# Shaping a nanobody against a Pedobacter YdhG-like protein

A helix-borne methionine lies at the heart of this site on the target, a YdhG-like domain-containing protein from Pedobacter. Other nonpolar side chains flank it, with glutamates nearby.

Target sequence: MKTDFVEIFQTIRAGLQPYTANGFTALVNSETNYELWSERKVSFEGRKEAPMYFTSVKILKGYVGFYLMSLYIEPELKAMLHPDLLKLLKGKSCFNIKRMDDTLMAQIDEALAVTFTFYKQKGWV

Starting nanobody: QLQLVESGGGLVQAGGSMRLSCAASRNIEFDYVGWHRQAPGKQRELVAKIYGEATRYADSVKGRFTISRDNTKNTVYLQMNSLKVEDTAVYYCAAGDKPTSFDYWGQGTQVTVSS

Predicted starting complex, target first:
């Protein structure tokens, strides 16, 4: 059980990092913030083509924030996520993580895979 | 324009195993695919669903049933182990483009579990 936010952040960041080999770029990569954006330029909601935000992890006051843009875009994707992970969801797309173990990390890995499948389906990667 | 055909149902004794197959008329890699069942006099219920590598199960079948997919055969499977009489139902394969609704349905296959 990890409760140190740096350890929690690094654990989640390690789960995100392999996606840089799957069409994403770490446009933010610091000791406290790691953001993955699609390498494809996407015209979303009629906007000029630009990289498409995918996911991030950030150290915040009182928790580590884990963000999945797919849940903002398609809230029904929550039906494919583990209920225990969903208990940590605050608002539309941010999970507030205060403790980490192998069970929670496996649930996060599964959620990443779901949202990656969604981005592939949309042609955003 | 998606056709789904279930197979593999039949009669099995309690405690036994059975594998159902759902053959699709096209690649379903990005479809949400689910197995549902309907017992006589009961409402149809979701048993399991799959999207990419993610799976979800009804509480009543967790640990006994496994949903899986073979994209090279456009087929989704339901492995049913430790079967109980209450698992007796018509089992339907269904698919859709949303995680919570299914637009395409197979004809169903009967599973009968005898004591």
């Amino acid at each position: 059980m990890k409760t140190d936010f740096v350890e929690i952040f690094q654990t989640i960041r390690a789960g995100l990092q392999p996606y840089t080999a799957n069409g994403f770029t770490a446009l933010v990569n610091s000791e406290t913030n790691y953001e993955l954006w699609s390498e494809r330029k996407v015209s979303f909601e009629g906007r000029k083509e630009a990289p498409m935000y995918f996911t991030s992890v950030k150290i915040l006051k009182g928790y580590v924030g884990f963000y999945l843009m797919s849940l903002y875009i398609e809230p029904e994707l929550k039906a494919m996520l583990h209920p225990d992970l969903l208990k940590l969801l605050k608002g539309k797309s941010c999970f507030n993580i205060k403790r980490m173990d192998d069970t929670l990390m496996a649930q996060i890995d599964e959620a990443l895979a779901v949202t990656f499948t969604f981005y592939k389906q949309k042609g955003w990667v | 324009q998606l056709q789904l055909v279930e197979s593999g149902g039949g009669l099995v004794q309690a405690g036994g195993s059975m594998r159902l197959s759902c053959a699709a008329s096209r690649n379903i890699e990005f479809d949400y695919v689910g197995w549902h069942r309907q017992a006589p006099g009961k409402q149809r219920e979701l048993v399991a669903k799959i999207y990419g590598e993610a799976t979800r199960y009804a509480d009543s079948v967790k640990g006994r049933f496994t949903i899986s997919r073979d994209n090279t055969k456009n087929t989704v499977y339901l492995q049913m182990n430790s079967l109980k009489v209450e698992d007796t139902a018509v089992y339907y394969c269904a698919a859709g483009d949303k995680p919570t609704s299914f637009d395409y349905w197979g004809q169903g296959t009967q599973v009968t579990v005898s004591s």

All structures and outcomes here are computed predictions, and none comes from a laboratory measurement. Numbering runs sequentially along each chain, without an antibody scheme.

At the start, the binder's Tyr32, Lys49, Tyr51, Arg56 and Pro99 gather around target Met80, drawing on all three binding loops (CDR1, CDR2 and CDR3). Each trial alters the incumbent, the best design so far, and its changes carry forward only if the variant takes that place.

## Trial 1

What comes of changing the binder's threonine 100 to tryptophan in CDR3? The variant is predicted to bind far worse. Thr100 hydrogen-bonds to target Glu76, whereas the variant cannot be placed reliably on the target. A bulky indole probably does not fit this small polar spot.

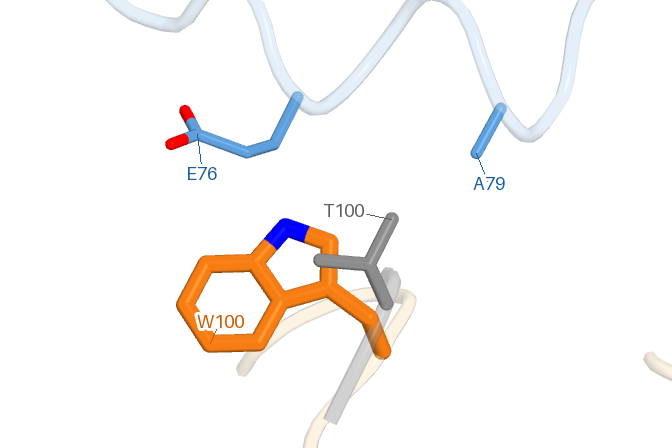
Threonine 100 to tryptophan is shown by target Glu76 and Ala79, with the old side chain gray, the new one orange and target residues blue. The close-ups each come from a single predicted structure, whose polar contacts are dashed; some don't hold up in repeat predictions, and the text doesn't count them.

## Trial 2

How does arginine 56 to isoleucine fare in CDR2? Predicted binding is worse. Arg56 lies along target Met80, Leu81 and His82, hydrogen-bonds to the Leu81 backbone and forms a salt bridge with Glu110. Isoleucine keeps only Met80, presumably for want of reach and charge. Binder Lys49 also loses its bond to the backbone of target Ala79.

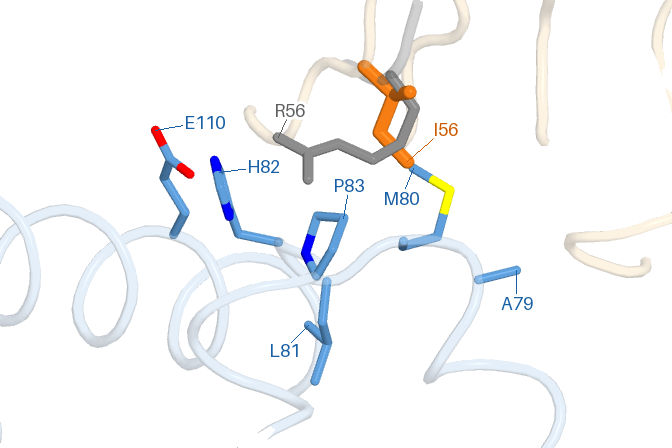
Arginine 56 to isoleucine appears with target Ala79, Met80, Leu81, His82 and Glu110.

## Trial 3

What does glycine 52 to serine do in CDR2? This design is predicted to bind better and becomes the incumbent. Glycine only grazes target Thr117. Serine rests against Val114 and Thr117 and hydrogen-bonds to Thr117 and the Ala113 backbone, so its small hydroxyl seems to fasten the loop to this helix. Binder Glu53 now meets target Ala113, and binder Ala54 meets Met80 and Glu110, although the bond from Lys49 to target Ala79 goes.

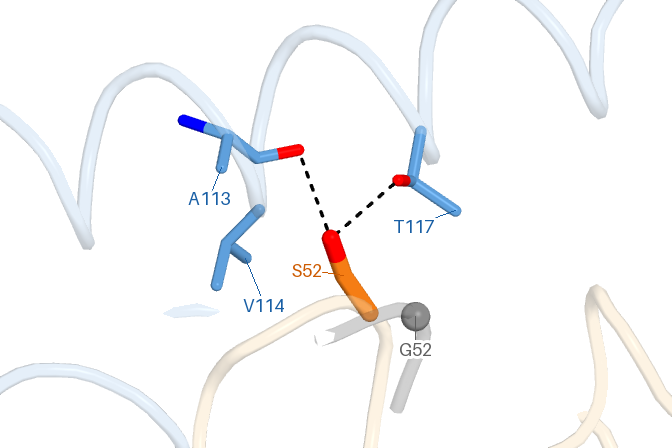
Glycine 52 to serine faces target Ala113, Val114 and Thr117.

## Trial 4

What follows from phenylalanine 30 to tyrosine and tyrosine 32 to phenylalanine in CDR1, with aspartate 97 to threonine in CDR3? Binding is predicted to stay about the same, so the incumbent remains. Tyr30 adds a hydrogen bond to target Lys120, Phe32 still covers target Leu77 and Met80, and the Thr97 backbone bonds to target Gln121. Extra hydrogen bonds need not yield a net gain.

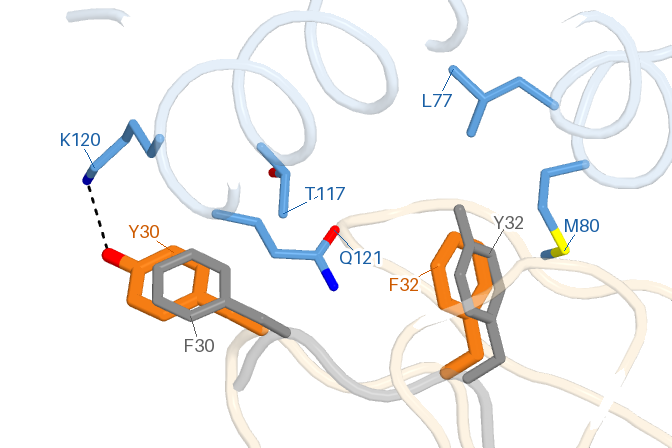
Phenylalanine 30 to tyrosine and tyrosine 32 to phenylalanine appear with target Leu77, Met80, Lys120 and Gln121.

## Trial 5

How about phenylalanine 30 to tyrosine, lysine 49 to arginine and arginine 56 to lysine? The combination is predicted to bind far worse. Positions 30 and 49 keep their partners, but Lys56 loses target His82, the Glu110 salt bridge and the Met80 backbone bond. Positive charge alone may not replace arginine's branched tip, though that change is not isolated here.

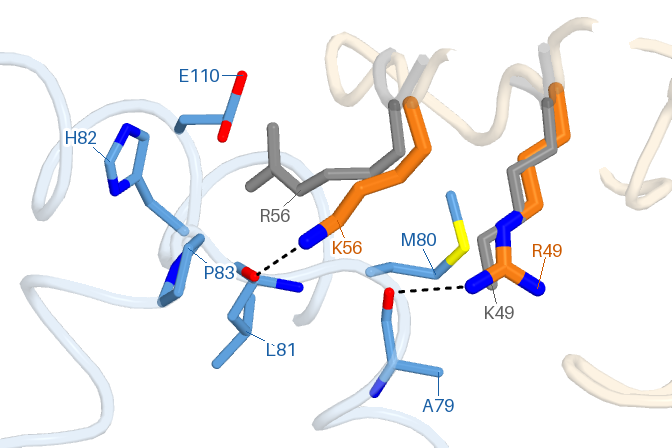
Arginine 56 to lysine and lysine 49 to arginine sit by target Met80, Leu81, His82 and Glu110.

## Trial 6

What happens with isoleucine 50 to aspartate and arginine 56 to glutamine in CDR2, plus lysine 98 to glutamate in CDR3? Far worse binding is predicted, with no dependable model of the complex. The incumbent's Arg56 and Lys98 pair with target Glu110 and Glu74, while Ile50 skims Met80. Trading positive charge for negative plausibly suits this acidic surface poorly.

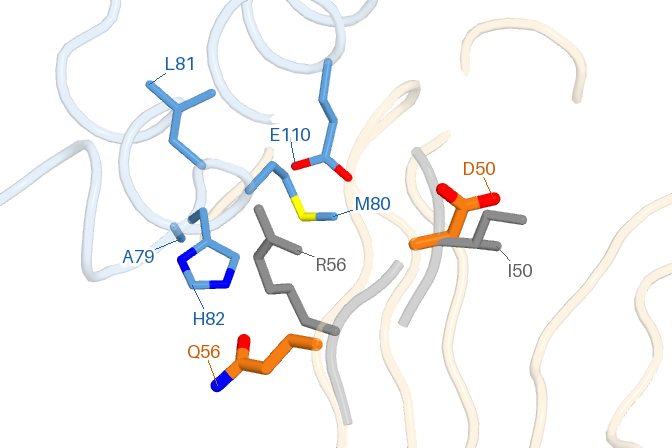
Arginine 56 to glutamine and isoleucine 50 to aspartate are overlaid on the incumbent's pose near target Met80, His82 and Glu110.

## Trial 7

Where do tyrosine 51 to valine, serine 52 to glycine and arginine 56 to tyrosine lead? This CDR2 variant is predicted to bind far worse, and its placement is uncertain. It gives up the ring lying on target Met80, Val114 and Thr117, the serine's hydrogen bonds and the bridge to target Glu110. Any of these losses could contribute.

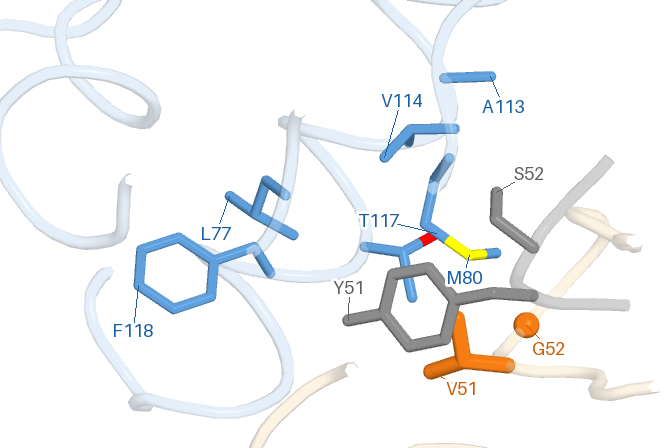
Tyrosine 51 to valine and serine 52 to glycine are drawn with target Met80, Ala113, Val114, Thr117 and Phe118.

## Trial 8

How does CDR2 take isoleucine 50 to tryptophan, alanine 54 to histidine and arginine 56 to asparagine? The prediction is much worse binding, without a trustworthy arrangement of the chains. Larger side chains may crowd target Met80 and Glu110, where binder Ala54 sits, while asparagine lacks arginine's length and charge.

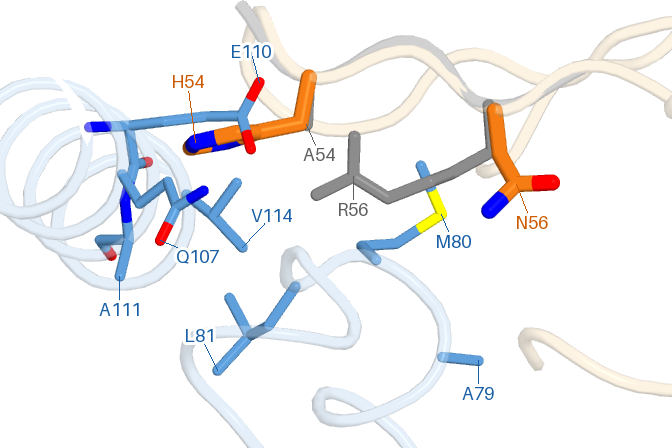
Arginine 56 to asparagine and alanine 54 to histidine are laid onto the incumbent's pose beside target Met80, Glu110 and Val114.

## Trial 9

What is the effect of proline 99 to asparagine in CDR3? The nanobody is predicted to bind worse. Proline nestles against target Glu76 and Leu77, whereas asparagine only brushes Glu76, Ala79 and Met80. Binder Lys98 loses its bridge to target Glu74, Tyr51 its bond to the target's Phe118 backbone, and Arg56 its contact with target His82. Proline's rigidity may help position the wider interface.

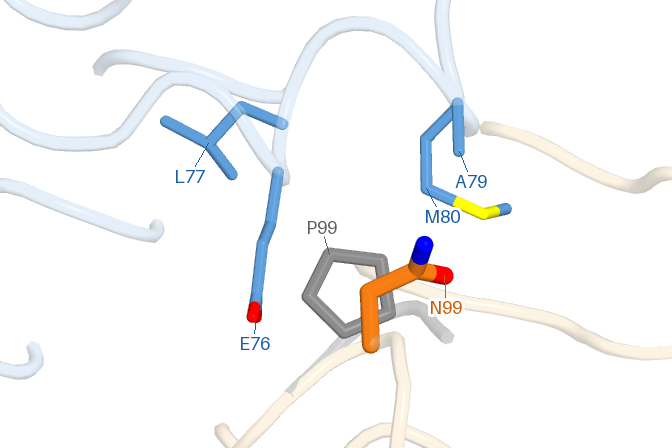
Proline 99 to asparagine is seen with target Glu76, Leu77, Ala79 and Met80.

## Trial 10

What if phenylalanine 30 to tyrosine and tyrosine 32 to phenylalanine accompany serine 52 to glycine? Worse binding is predicted. The rings keep their partners, but glycine forfeits the bonds to target Ala113 and Thr117, and binder Glu53 and Ala54 leave target Ala113 and Met80. Read alongside trials 3 and 4, this points to the missing serine.

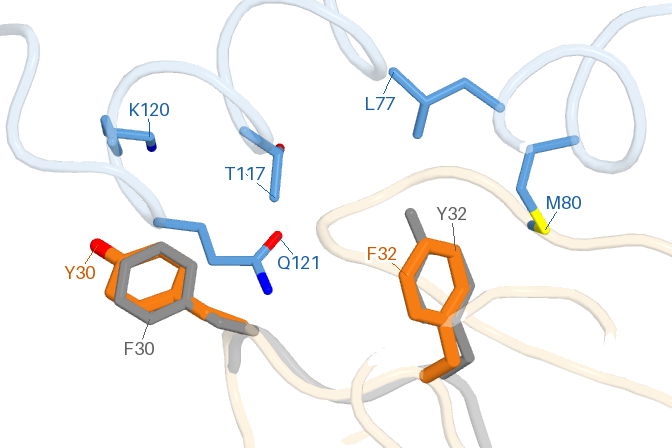
Phenylalanine 30 to tyrosine and tyrosine 32 to phenylalanine face target Leu77, Met80, Thr117, Lys120 and Gln121.

## Trial 11

What does arginine 56 to tyrosine do alone? The variant is predicted to bind far worse. Arginine's network with target Met80, Leu81, His82 and Glu110 disappears, and tyrosine finds no lasting partner. A stiff, neutral ring apparently cannot follow the same path.

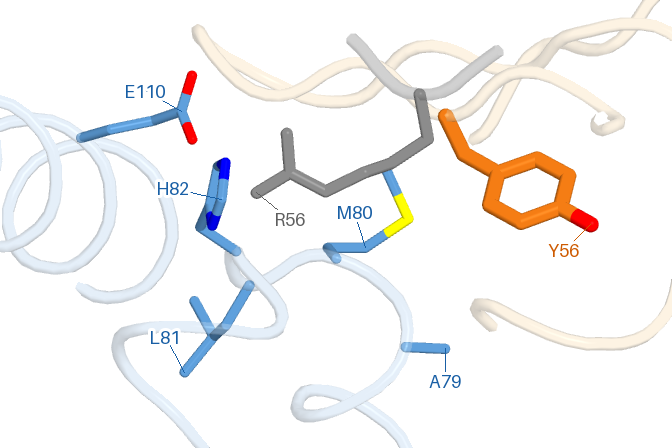
Arginine 56 to tyrosine is shown near target Met80, Leu81, His82 and Glu110.

## Trial 12

How does arginine 56 to tyrosine fare alongside tyrosine 32 to phenylalanine and lysine 98 to arginine? Predicted binding is again far worse than the incumbent's. Phe32 retains target Leu77 and Met80, and Arg98 moves the salt bridge from target Glu74 to Glu76. Tyr56 remains disengaged and, given trial 11, is the likeliest cause.

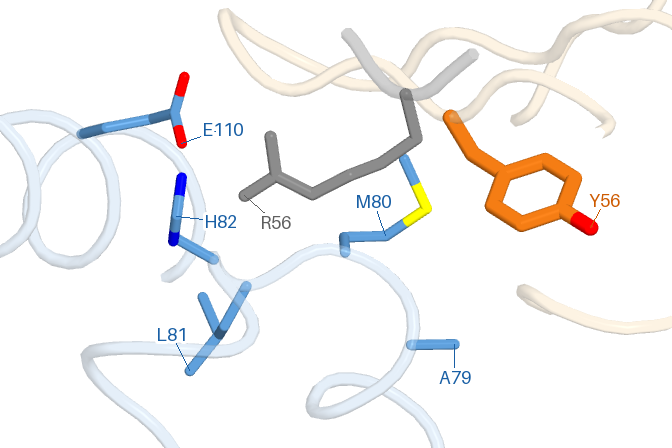
Arginine 56 to tyrosine appears beside target Ala79, Met80, Leu81, His82 and Glu110.

## Trial 13

What about proline 99 to glutamate? This design is predicted to bind far worse. Glutamate leaves target Glu76 and Leu77 for Ala79. As in trial 9, binder Tyr51 loses its bond to target Phe118 and Arg56 loses target His82. Negative charge near the target's glutamates may explain the steeper fall than with asparagine.

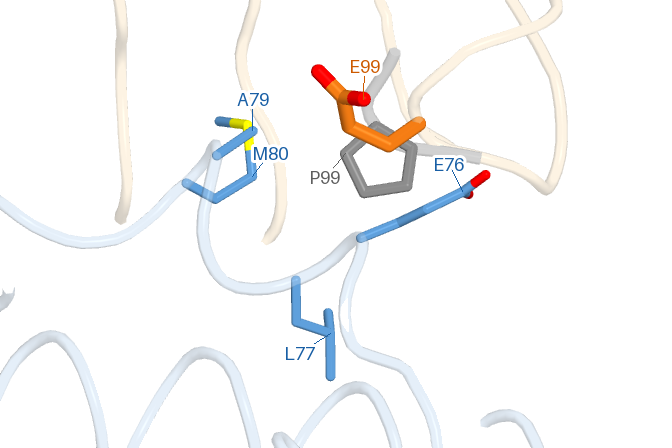
Proline 99 to glutamate is drawn with target Glu76, Leu77, Ala79 and Met80.

## Trial 14

What results from lysine 49 to isoleucine, serine 52 to threonine and arginine 56 to valine? Together they are predicted to make binding far worse, and no convincing complex emerges. Valine cannot bridge to target Glu110, a probable factor. The effects of branched side chains at 49, beside target Met80, and at 52, beside target Thr117, cannot be separated out.

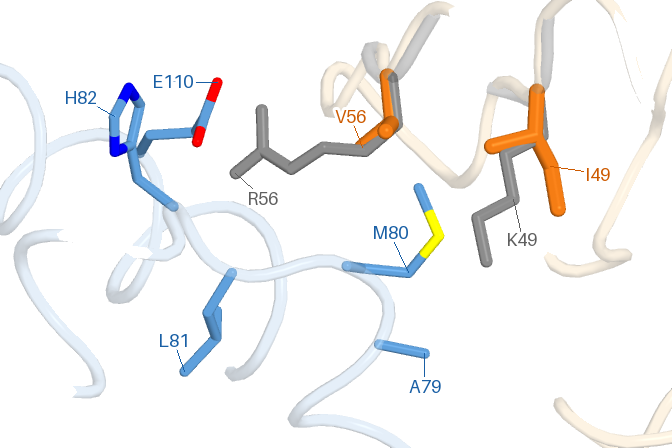
Arginine 56 to valine and lysine 49 to isoleucine are superposed on the incumbent's pose by target Ala79, Met80 and Glu110.

## Trial 15

How do phenylalanine 30 to serine, tyrosine 51 to phenylalanine and alanine 54 to valine combine? The result is predicted to bind much worse. Ser30 keeps target Gln121 but loses Thr117 and Lys120, and Phe51 has no hydroxyl for the target's Phe118 backbone. Val54 reaches target Val114, perhaps displacing its neighbours: Ser52 loses that contact, and Arg56 its bond to target Leu81.

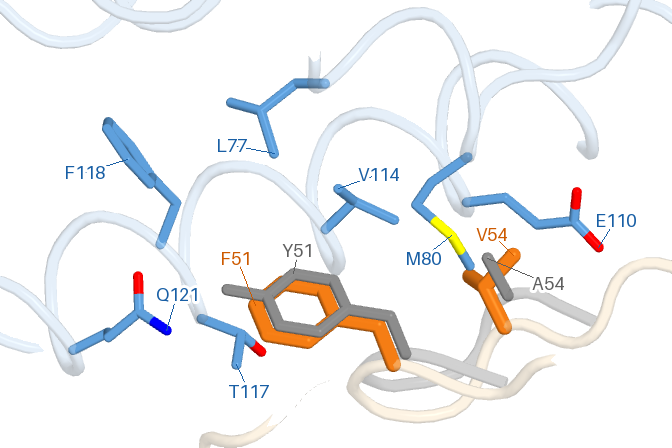
Tyrosine 51 to phenylalanine and alanine 54 to valine sit among target Met80, Glu110, Val114 and Phe118.

## Trial 16

What comes of tyrosine 32 to phenylalanine, threonine 55 to alanine and threonine 100 to serine, one in each loop? The variant is predicted to bind better, and all three changes enter the incumbent. Phe32 stays on target Leu77 and Met80, Ala55 drops a faint touch on target Glu110, and Ser100 only skims target Glu76, without threonine's hydrogen bond. These contacts do not explain the gain.

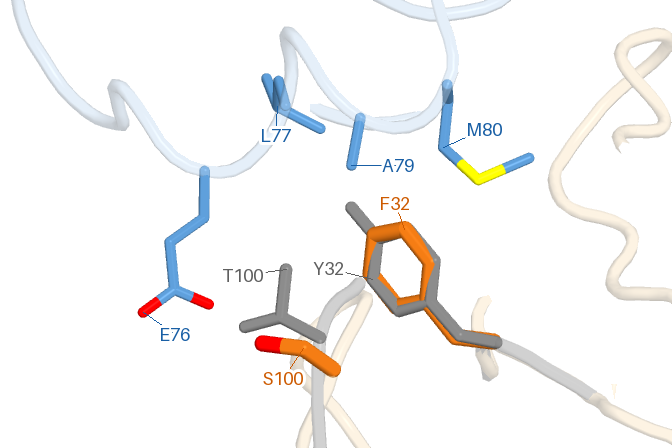
Tyrosine 32 to phenylalanine and threonine 100 to serine appear with target Glu76, Leu77, Ala79 and Met80.

## Trial 17

What happens when phenylalanine 30 to tyrosine joins serine 100 to threonine and phenylalanine 102 to tyrosine in CDR3? Better binding is predicted, making this the incumbent. Thr100 leans on target Glu76 and restores the hydrogen bond, Tyr30 keeps the same partners, and position 102 still has no stable target contact. Binder Pro99 gains target Glu74 as Lys98 loses its salt bridge there. Threonine is a plausible contributor, but is not tested alone.

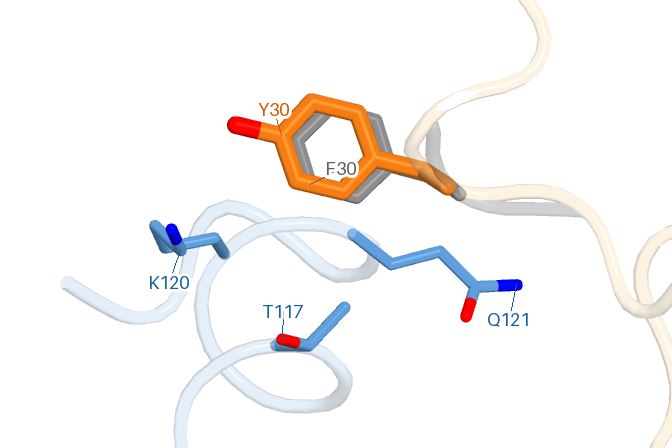
Phenylalanine 30 to tyrosine is shown against target Thr117, Lys120 and Gln121.

## Trial 18

Where do tyrosine 30 to isoleucine, glutamate 53 to aspartate and proline 99 to alanine lead? The design is predicted to bind worse. Ile30 loses target Lys120, and its backbone bonds to target Gln121 while that of binder Asp97 lets go. Asp53 keeps target Ala113, but Ala99 loses target Glu74 and Leu77. Thinner packing at 30 and 99 may be responsible.

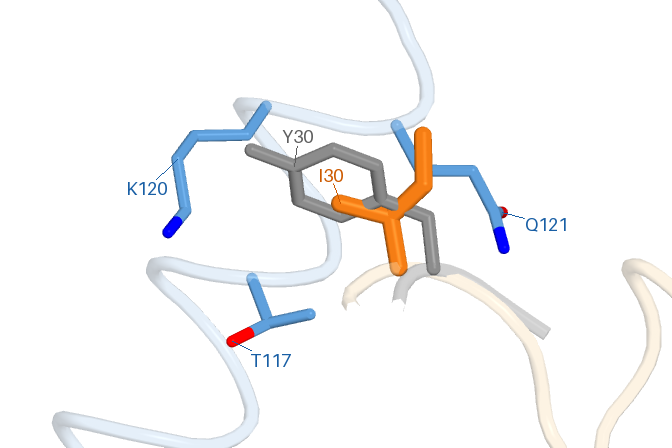
Tyrosine 30 to isoleucine is shown against target Thr117, Lys120 and Gln121.

## The resulting design

The best design is that of trial 17, which has a confidently modelled interface and is predicted to bind far better than the start. It carries phenylalanine 30 to tyrosine, tyrosine 32 to phenylalanine, glycine 52 to serine, threonine 55 to alanine and phenylalanine 102 to tyrosine.

Final sequence: QLQLVESGGGLVQAGGSMRLSCAASRNIEYDFVGWHRQAPGKQRELVAKIYSEAARYADSVKGRFTISRDNTKNTVYLQMNSLKVEDTAVYYCAAGDKPTSYDYWGQGTQVTVSS

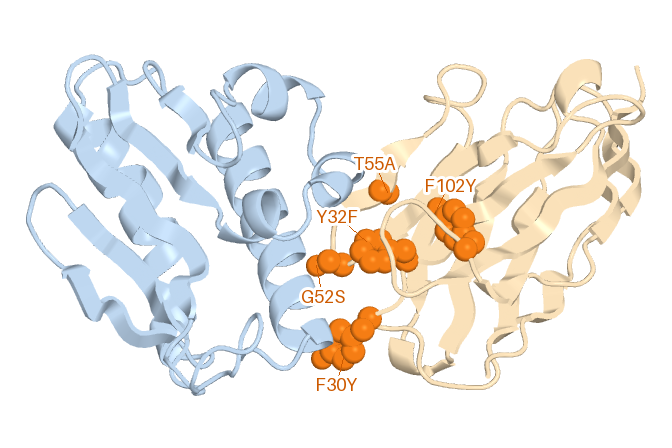
The whole final complex shows the target in pale blue and the binder in pale orange, with side chains that differ from the start as orange spheres.

## What this target wants

The predictions favor a binder that surrounds target Met80 and anchors CDR2 with polar bonds. They most clearly favor arginine at 56, spanning the target's Met80 and Leu81 backbone and Glu110, and a small hydroxyl-bearing serine at 52, facing target Ala113 and Thr117. Tyrosine at 51 and a compact alanine at 54 also look worth keeping, though they are only altered in combination.

In CDR1, the predictions favor aromatic rings at 30, against target Thr117, Lys120 and Gln121, and at 32, over target Leu77 and Met80, where a hydroxyl seems dispensable. In CDR3, they favor rigid proline at 99 and a small polar residue at 100, probably threonine, beside target Glu76.

They argue against replacing Arg56 or Pro99, returning 52 to glycine, putting a bulky ring at 100, or adding negative charge to CDR3 near target Glu74 and Glu76.